# Nanobody design against inosine-5'-monophosphate dehydrogenase

The target is inosine-5'-monophosphate dehydrogenase from Clostridia, possibly a single domain of it.

Target sequence: MILARDIMTTDVVVVHPDDRVGDVVQLFVQEGVTSAVVIDKEGKIKGIITDGDIMAAVRQRRPVFVDLFNSLFVLEDNNDLTTKVQFLTPRPVKDIMTRRVIAVGEDASIAEIAGLMTDHKIKQVPVVREGQLIGLVRRHDIVQAVARNAT

Starting nanobody, numbered sequentially like the target: QVQLQESGGGLVQAGGSLRLSCAASERTLSSYHMGWFRQAPGREREFLAQIYRSGGFTYYAESVKDRTTISRDNAKNTVYLEMNNLNADDTGIYFCAASKNSYFGLGSIIAYWGQGTQVTVSS

Structure prediction before any mutation:
């Protein structure tokens, strides 16, 4: 039986809830990853931040309001991507991260993990031991394990 | 096969400063997240600080965050720890650590440990 601990990567990128989104974007590029597990100071998983979460936050409009003679006017929606990214840069990770994290123990079977991924439409599953993050199973890890086992 | 060697330990007066270096045996340190730990006599090893391999992220234990700086120089294959305003509770063996995993908390898997350097704080 192929288990989470047999296929997981231990090269896991983590960030913390109060980290700045702008710094996390830079980290994603530098590490060549599209997601990071969000943990608190005690090592408890608080969420996952993904490139999808960042793109969703970029899509939000923020109209500019002007107060003139006690009347409120909407000037225009700023569609410049650079400005939208700069608006996101100082926000904490906890404001945009995915909070519902589905994790497994190290003894979870590959079939259980694949089921969780399909049922919940998630691309990766953190692996925990006694409440502590020890690894990450990605879709690629499952595909590779299936390929090896077919021979 | 990364060998880590700490230096800069020794006797320091209370209120003084500590500057440690950790050099790697090979020019592979840029592939690792780096950290510093310490172990006081009769106590368990405790996390102090970490720096990501990219150098853009640093994290500190709450007890030392306001007086501690971790940095790295990948060109010199070296990581540094600076700590100010020392007191007797800072006495212990200080260890450099390397991991491909950016998580250095409780239960973490550390790939390589240094041999440690003794720091003794006198009043």
């Amino acid at each position: 039986m192929i288990l989470a601990r047999d296929i997981m990567t231990t090269d896991v990128v983590v960030v913390h809830p109060d980290d700045r989104v702008g710094d996390v974007v830079q980290l994603f590029v530098q590490e060549g990853v599209t997601s990071a597990v969000v943990i608190d100071k005690e090592g408890k998983i608080k969420g996952i931040i993904t490139d999808g979460d960042i793109m969703a936050a970029v899509r939000q409009r923020r109209p500019v309001f002007v107060d003139l003679f006690n009347s409120l006017f909407v000037l225009e929606d700023n569609n410049d991507l650079t400005t939208k990214v700069q608006f996101l840069t100082p926000r904490p990770v906890k404001d945009i991260m995915t909070r519902r994290v589905i994790a497994v123990g190290e003894d979870a079977s590959i079939a259980e993990i694949a089921g969780l991924m399909t049922d919940h439409k998630i691309k990766q599953v953190p692996v925990v031991r006694e409440g502590q993050l020890i690894g990450l199973v990605r879709r690629h890890d499952i595909v590779q394990a299936v390929a090896r086992n077919a021979t | 096969q990364v060998q880590l060697q700490e230096s800069g330990g020794g006797l320091v007066q209370a209120g003084g400063s500590l500057r440690l270096s950790c050099a790697a045996s090979e020019r592979t340190l840029s592939s690792y997240h780096m950290g510093w730990f310490r172990q006081a006599p009769g106590r368990e090893r405790e996390f102090l600080a970490q720096i990501y391999r990219s150098g853009g992220f640093t994290y500190y234990a709450e007890s030392v965050k306001d007086r501690t700086t971790i940095s790295r120089d990948n060109a010199k294959n070296t990581v540094y720890l600076e700590m100010n305003n020392l007191n007797a509770d800072d006495t212990g063996i200080y260890f450099c650590a390397a991991s491909k995993n950016s998580y250095f908390g409780l239960g973490s898997i550390i790939a390589y440990w240094g041999q440690g350097t003794q720091v003794t704080v006198s009043s």

All structures here are computed, and each effect on binding comes from a calculated interface score rather than an experiment.

## CDR2 and CDR3 at the target surface

R53I replaces a CDR2 arginine that forms salt bridges with the target's D11 and E31. The variant is inferior by the score, and the starting design remains the incumbent. The complex cannot be modelled reliably, but a branched hydrocarbon is plausibly a poor neighbour for these carboxylates.

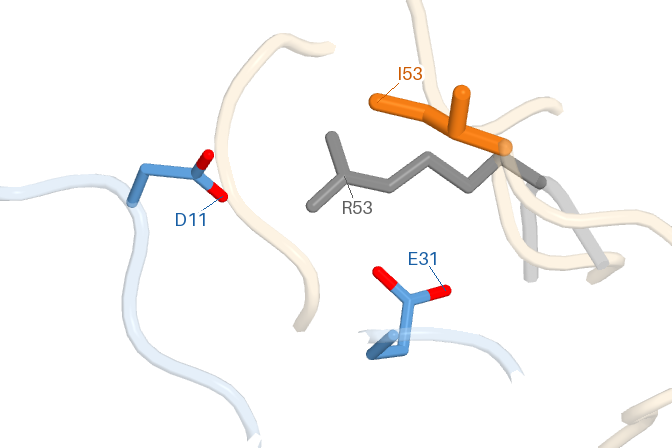
R53I near target D11 and E31, with the old side chain gray, the new one orange and target residues blue. Throughout, dashed lines are the polar contacts of just the one model drawn; the description keeps to bonds found in a majority of the models.

G105M adds a side chain to a CDR3 glycine with no consistent target contact. Predicted binding is essentially unchanged, and the mutation is set aside. The methionine only grazes target K41, presumably burying too little surface to matter.

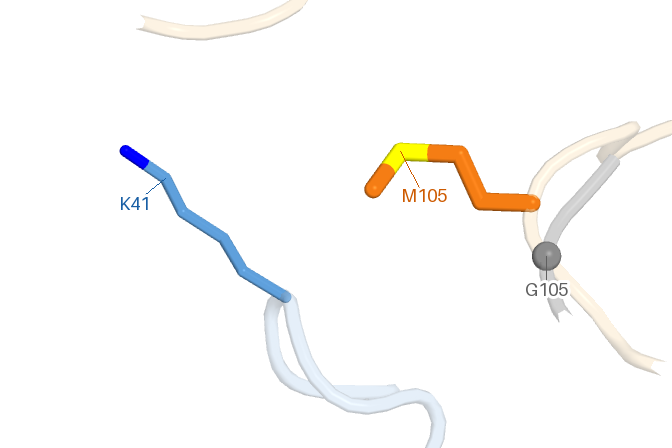
G105M beside target K41.

Y52R and R53K come together in CDR2. Y52 hydrogen-bonds to the backbone of target V14 and lies against L27, while R53 pairs with D11 and E31. Predicted binding is weaker, so the incumbent stays. No dependable pose emerges; losing the ring against L27 could be costly, but either mutation may be responsible.

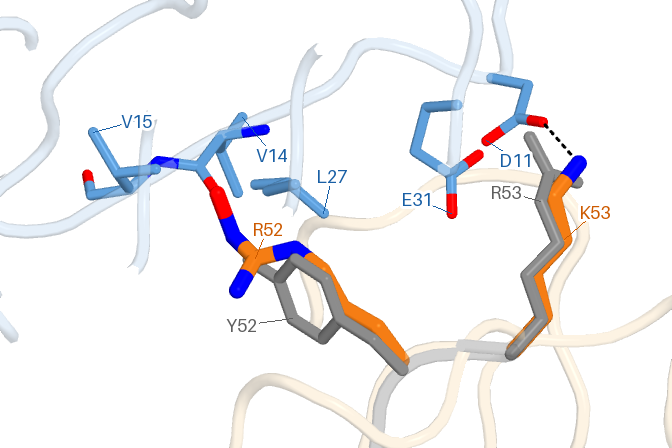
Y52R and R53K with target D11, V14, V15, L27 and E31.

I109L reshapes a CDR3 residue that makes no lasting contact with the target. It is predicted to be tolerated, without gain, and is not adopted. Leucine reaches target T10, apparently too little on its own to register.

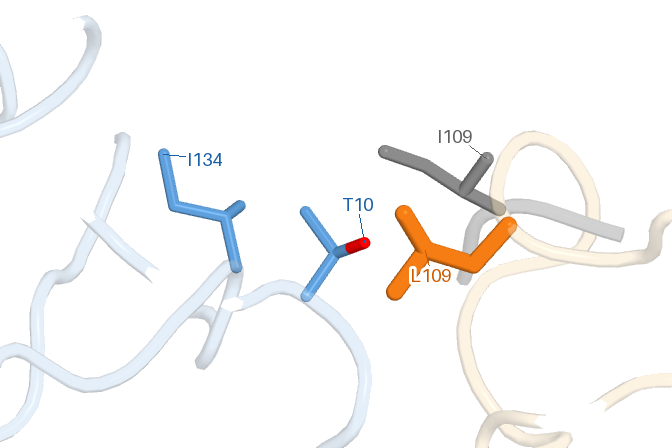
I109L with target T10 and I134.

Y103F and L106Q both alter CDR3, where Y103 rests on target V14, I39 and G43, and L106 brushes Q132. The pair is superior by the score and becomes the incumbent. F103 keeps the same partners, suggesting the hydroxyl is dispensable, and Q106 still only skims Q132. The contacts neither explain the gain nor assign it to one mutation.

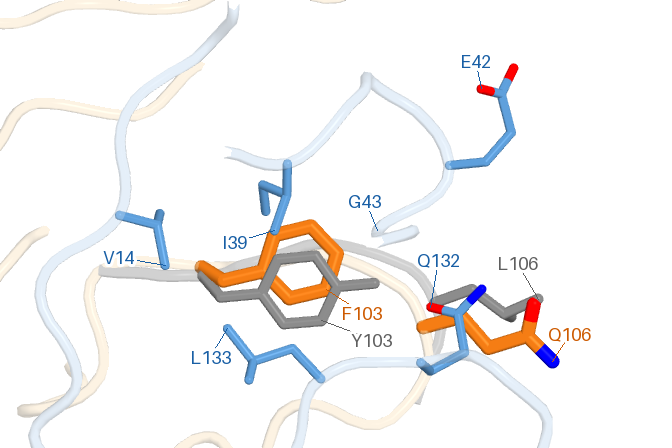
Y103F and L106Q with target V14, I39, E42, G43, Q132 and L133.

Y52W enlarges the tyrosine that meets target V14 and L27, and G107S modifies a CDR3 glycine in marginal contact with I134. Predicted binding is much weaker, and both are discarded. There is no trustworthy pose to inspect. Tryptophan cannot reproduce the tyrosine's hydrogen-bond geometry, and serine may restrict the loop; either could contribute.

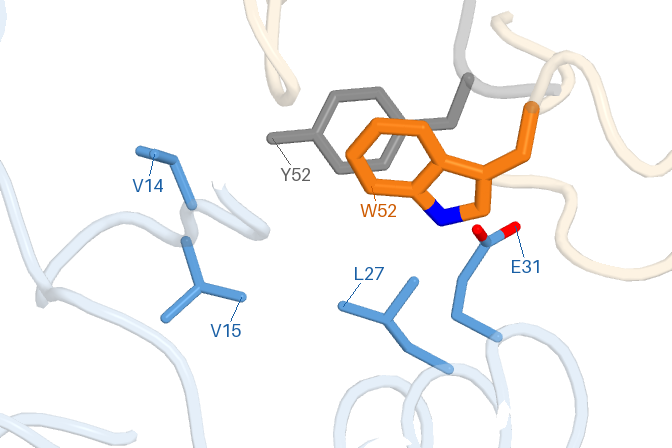
Y52W with target V14, V15, L27 and E31.

## Around target residues 10–16 and the Q30–E31 helix

N101S shortens a CDR3 residue that now only brushes target T10, D11 and V12, while F103N removes the ring lying on V14, I39 and G43. The combination is predicted to be advantageous and is carried forward. S101 hydrogen-bonds to the V12 backbone, and N103 stays against V14 while bonding to the L133 backbone. The binder's I109 also settles on T10. Satisfying backbone polar groups may outweigh the lost aromatic surface, though the two contributions cannot be separated.

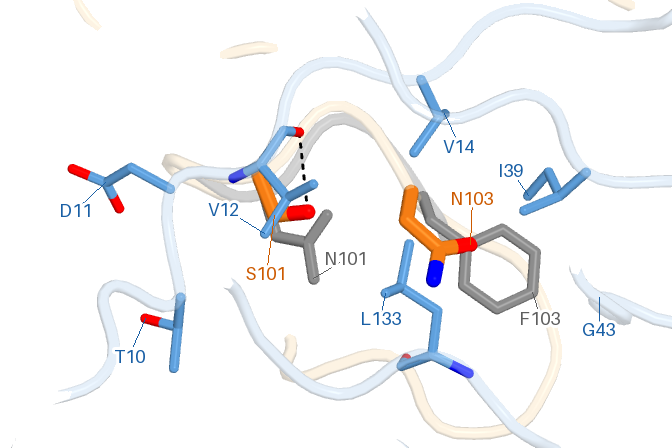
N101S and F103N with target T10, D11, V12, V14, I39, G43 and L133.

R53Y replaces the arginine paired with target E31, and Q106N shortens the glutamine now resting against Q132. This variant is far inferior by the score, leaving the incumbent in place. Its binding mode is uncertain, so neither the ring at 53 nor the shorter reach at 106 can be singled out.

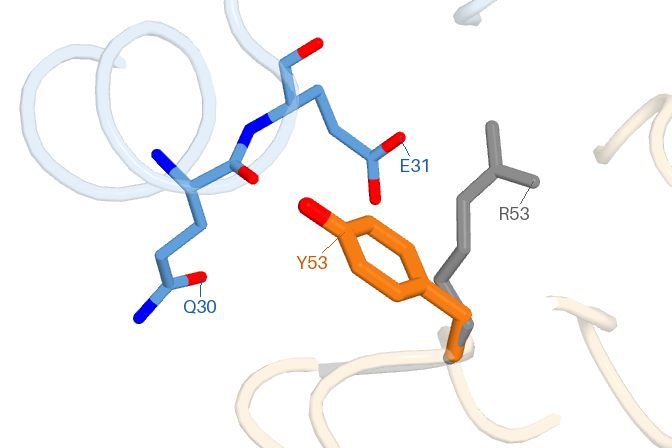
R53Y near target Q30 and E31, with the variant laid onto the earlier design's pose.

Y59A strips a CDR2 ring from target H16, and K100T shortens a CDR3 lysine lying against D11. Together they are predicted to be severely damaging and are dropped. Modelling gives no reliable complex, but both remove contact surface, and K100T also takes a positive charge away from an aspartate.

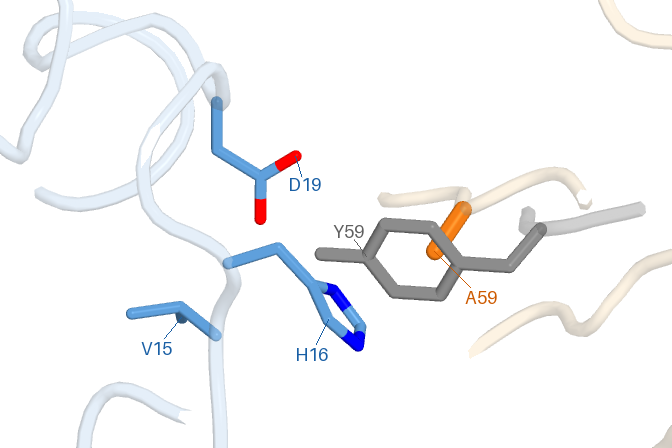
Y59A with target V15, H16 and D19.

S54Q and S101K lengthen serines that hydrogen-bond to target Q30 and the V12 backbone, respectively. Predicted binding is far weaker, and the incumbent stands. With no credible pose, crowding is only a guess: a serine hydroxyl works at short range, where a longer side chain may not fit.

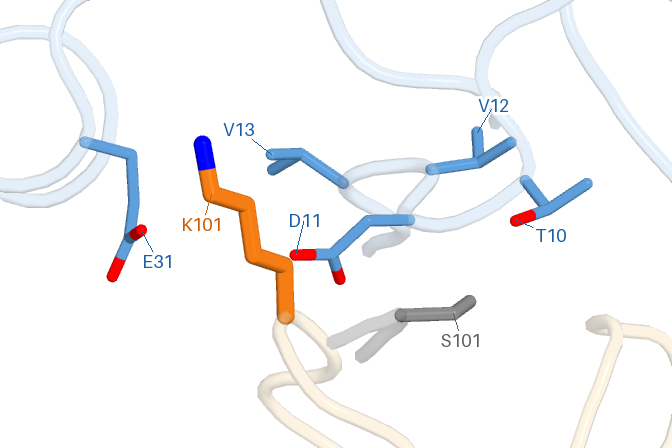
S101K with target T10, D11, V12, V13 and E31.

## CDR3 between the K41 loop and the I134 strand

G105M returns in the revised CDR3, where the glycine still has no steady partner. Here it is superior by the score and joins the incumbent. Methionine lies against target K41 and G43. Meanwhile the binder's S108 gains a hydrogen bond to R129, I109 shifts from T10 to I134, and S101 loses its bond to V12. The intervening mutations probably position the loop so that methionine can bury useful surface.

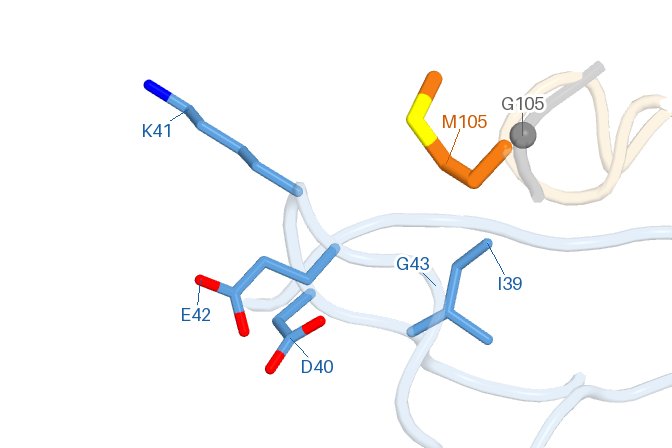
G105M with target I39, D40, K41, E42 and G43.

I109L is also retested, with the isoleucine now touching target I134. Predicted binding is stronger, and the mutation is kept. Leucine spans both T10 and I134, perhaps because its branch lies farther from the backbone. In the binder, S101 regains its V12 bond and meets D11, and Q106 reaches I134, although Y59 loses its contacts with D19. As at 105, the mutation's value depends on the surrounding loop.

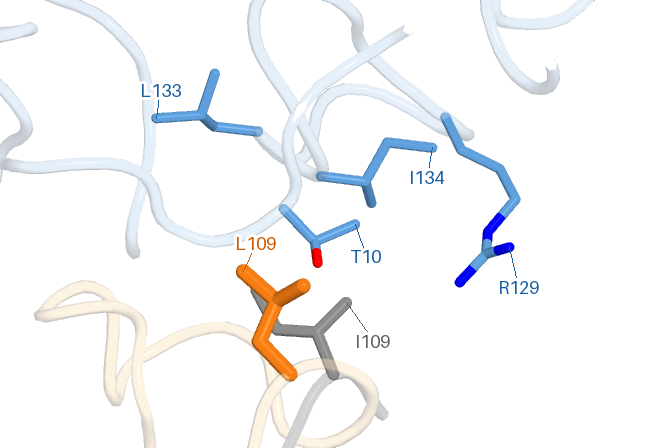
I109L with target T10, R129, L133 and I134.

R53Y is next combined with M105Y, replacing the arginine paired with target E31 and the methionine now against E42 and G43. The variant is inferior by the score and is not retained. Y53 lies on E31 and hydrogen-bonds to the Q30 backbone, while Y105 covers I39, K41, E42 and G43. The binder's H33 also bonds to E31, and Y59 recovers D19. These richer contacts do not explain the decline, and neither tyrosine is tested alone.

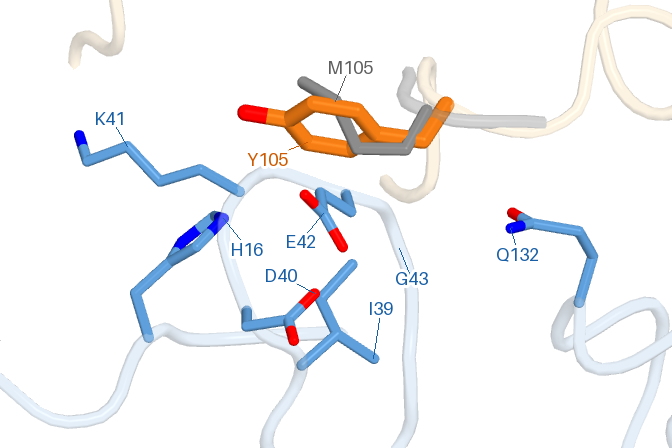
M105Y with target H16, I39, D40, K41, E42, G43 and Q132.

## Charged residues around D11, E31 and R129

S101E replaces the serine that touches target D11 and bonds to the V12 backbone. It is predicted to be highly damaging, so serine stays. Glutamate hydrogen-bonds to T10 instead, and neighbouring contacts disappear: K100 leaves D11, S102 loses its backbone pairing with V12, and N103 loses L133. New contacts from S54 to E31 and M105 to I39 do not compensate. A longer, negative side chain beside D11 probably pushes the loop out of register.

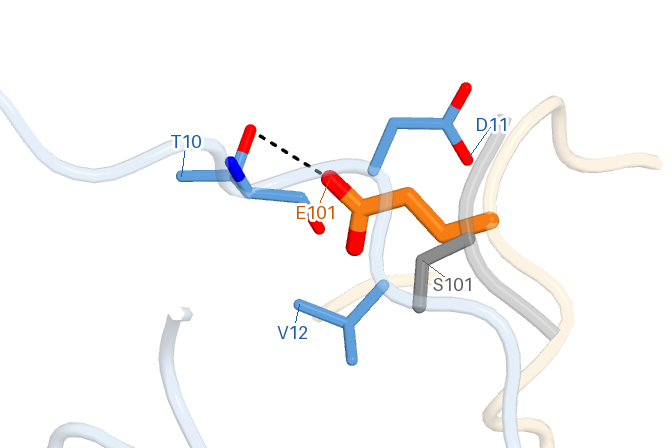
S101E with target T10, D11 and V12.

R53Q removes the charge that pairs with target E31. Predicted binding holds about level, and the incumbent keeps its arginine. Glutamine makes only glancing contact with E31, but the backbone of neighbouring S54 gains a hydrogen bond to it. The salt bridge thus seems dispensable here, provided the replacement is flexible and polar.

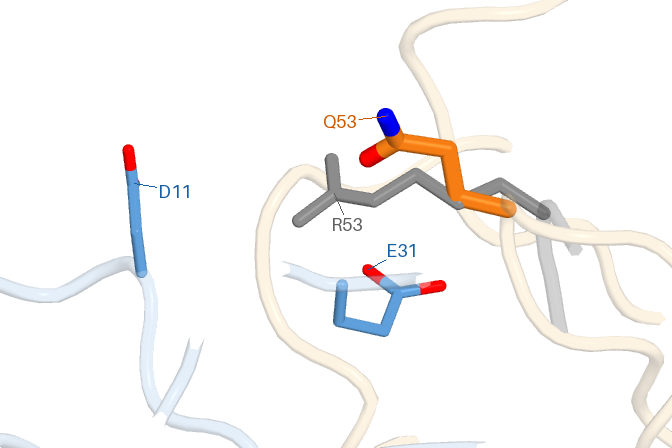
R53Q with target D11 and E31.

S108E replaces a CDR3 serine hydrogen-bonded to target R129. The mutation is predicted to be neutral and is not taken up. Glutamate forms a salt bridge with R129, but the cost of desolvating the charges may cancel any advantage over the hydroxyl.

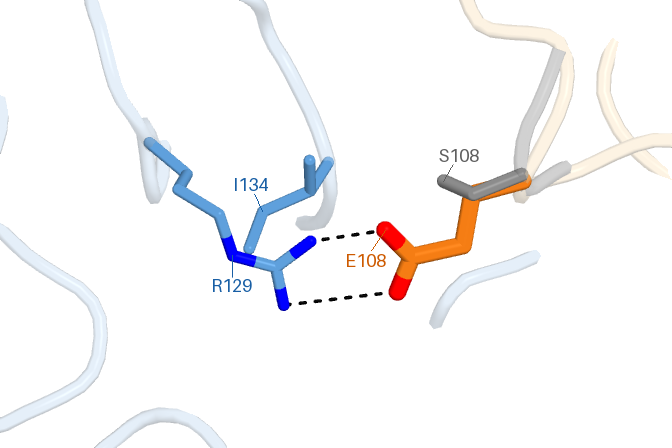
S108E with target R129 and I134.

## What the target wants from a binder

The best design carries N101S, Y103N, G105M, L106Q and I109L, all in CDR3. It is far superior to the start by the score, and its interface is modelled with confidence.

Final sequence: QVQLQESGGGLVQAGGSLRLSCAASERTLSSYHMGWFRQAPGREREFLAQIYRSGGFTYYAESVKDRTTISRDNAKNTVYLEMNNLNADDTGIYFCAASKSSNFMQGSLIAYWGQGTQVTVSS

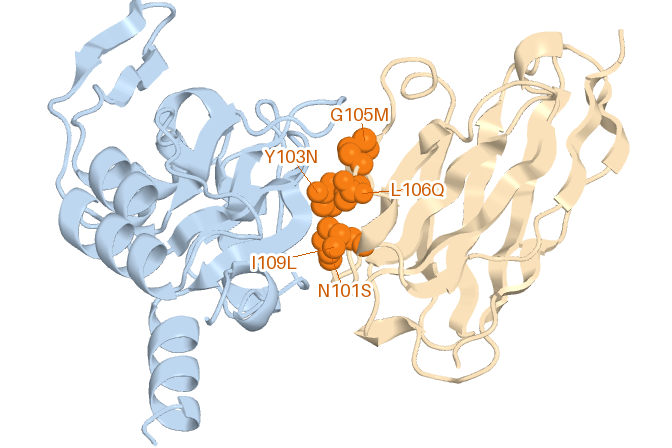
The whole final complex, with the target pale blue, the binder pale orange and side chains that differ from the start as orange spheres.

The predictions favor small polar residues against the target's exposed backbone: S101 and S102 bonding along V12–V14, and N103 reaching L133. Around these, they favor flexible hydrophobic side chains, with M105 against E42 and G43 and L109 spanning T10 and I134, though both help only in the revised loop. Q106 adds contact with I134, and K100 lies against D11.

In CDR2, the modelled interface rests on aromatic rings: Y52 at V14 and L27, F57 across V15, D19, D23, V24 and L27, and Y59 at H16, with S54 bonding to Q30. F57 and S102 are never mutated, and the substitutions at 52, 54, 59 and 100 lose only in pairs, so their individual importance remains inferred.

Salt bridges appear optional, since arginine or glutamine serves at 53 and serine or glutamate at 108. The predictions argue against isoleucine at 53 and, less directly, tyrosine there. Above all, they disfavor a long side chain at 101, particularly an acidic one, which appears to disrupt the backbone hydrogen bonds anchoring CDR3.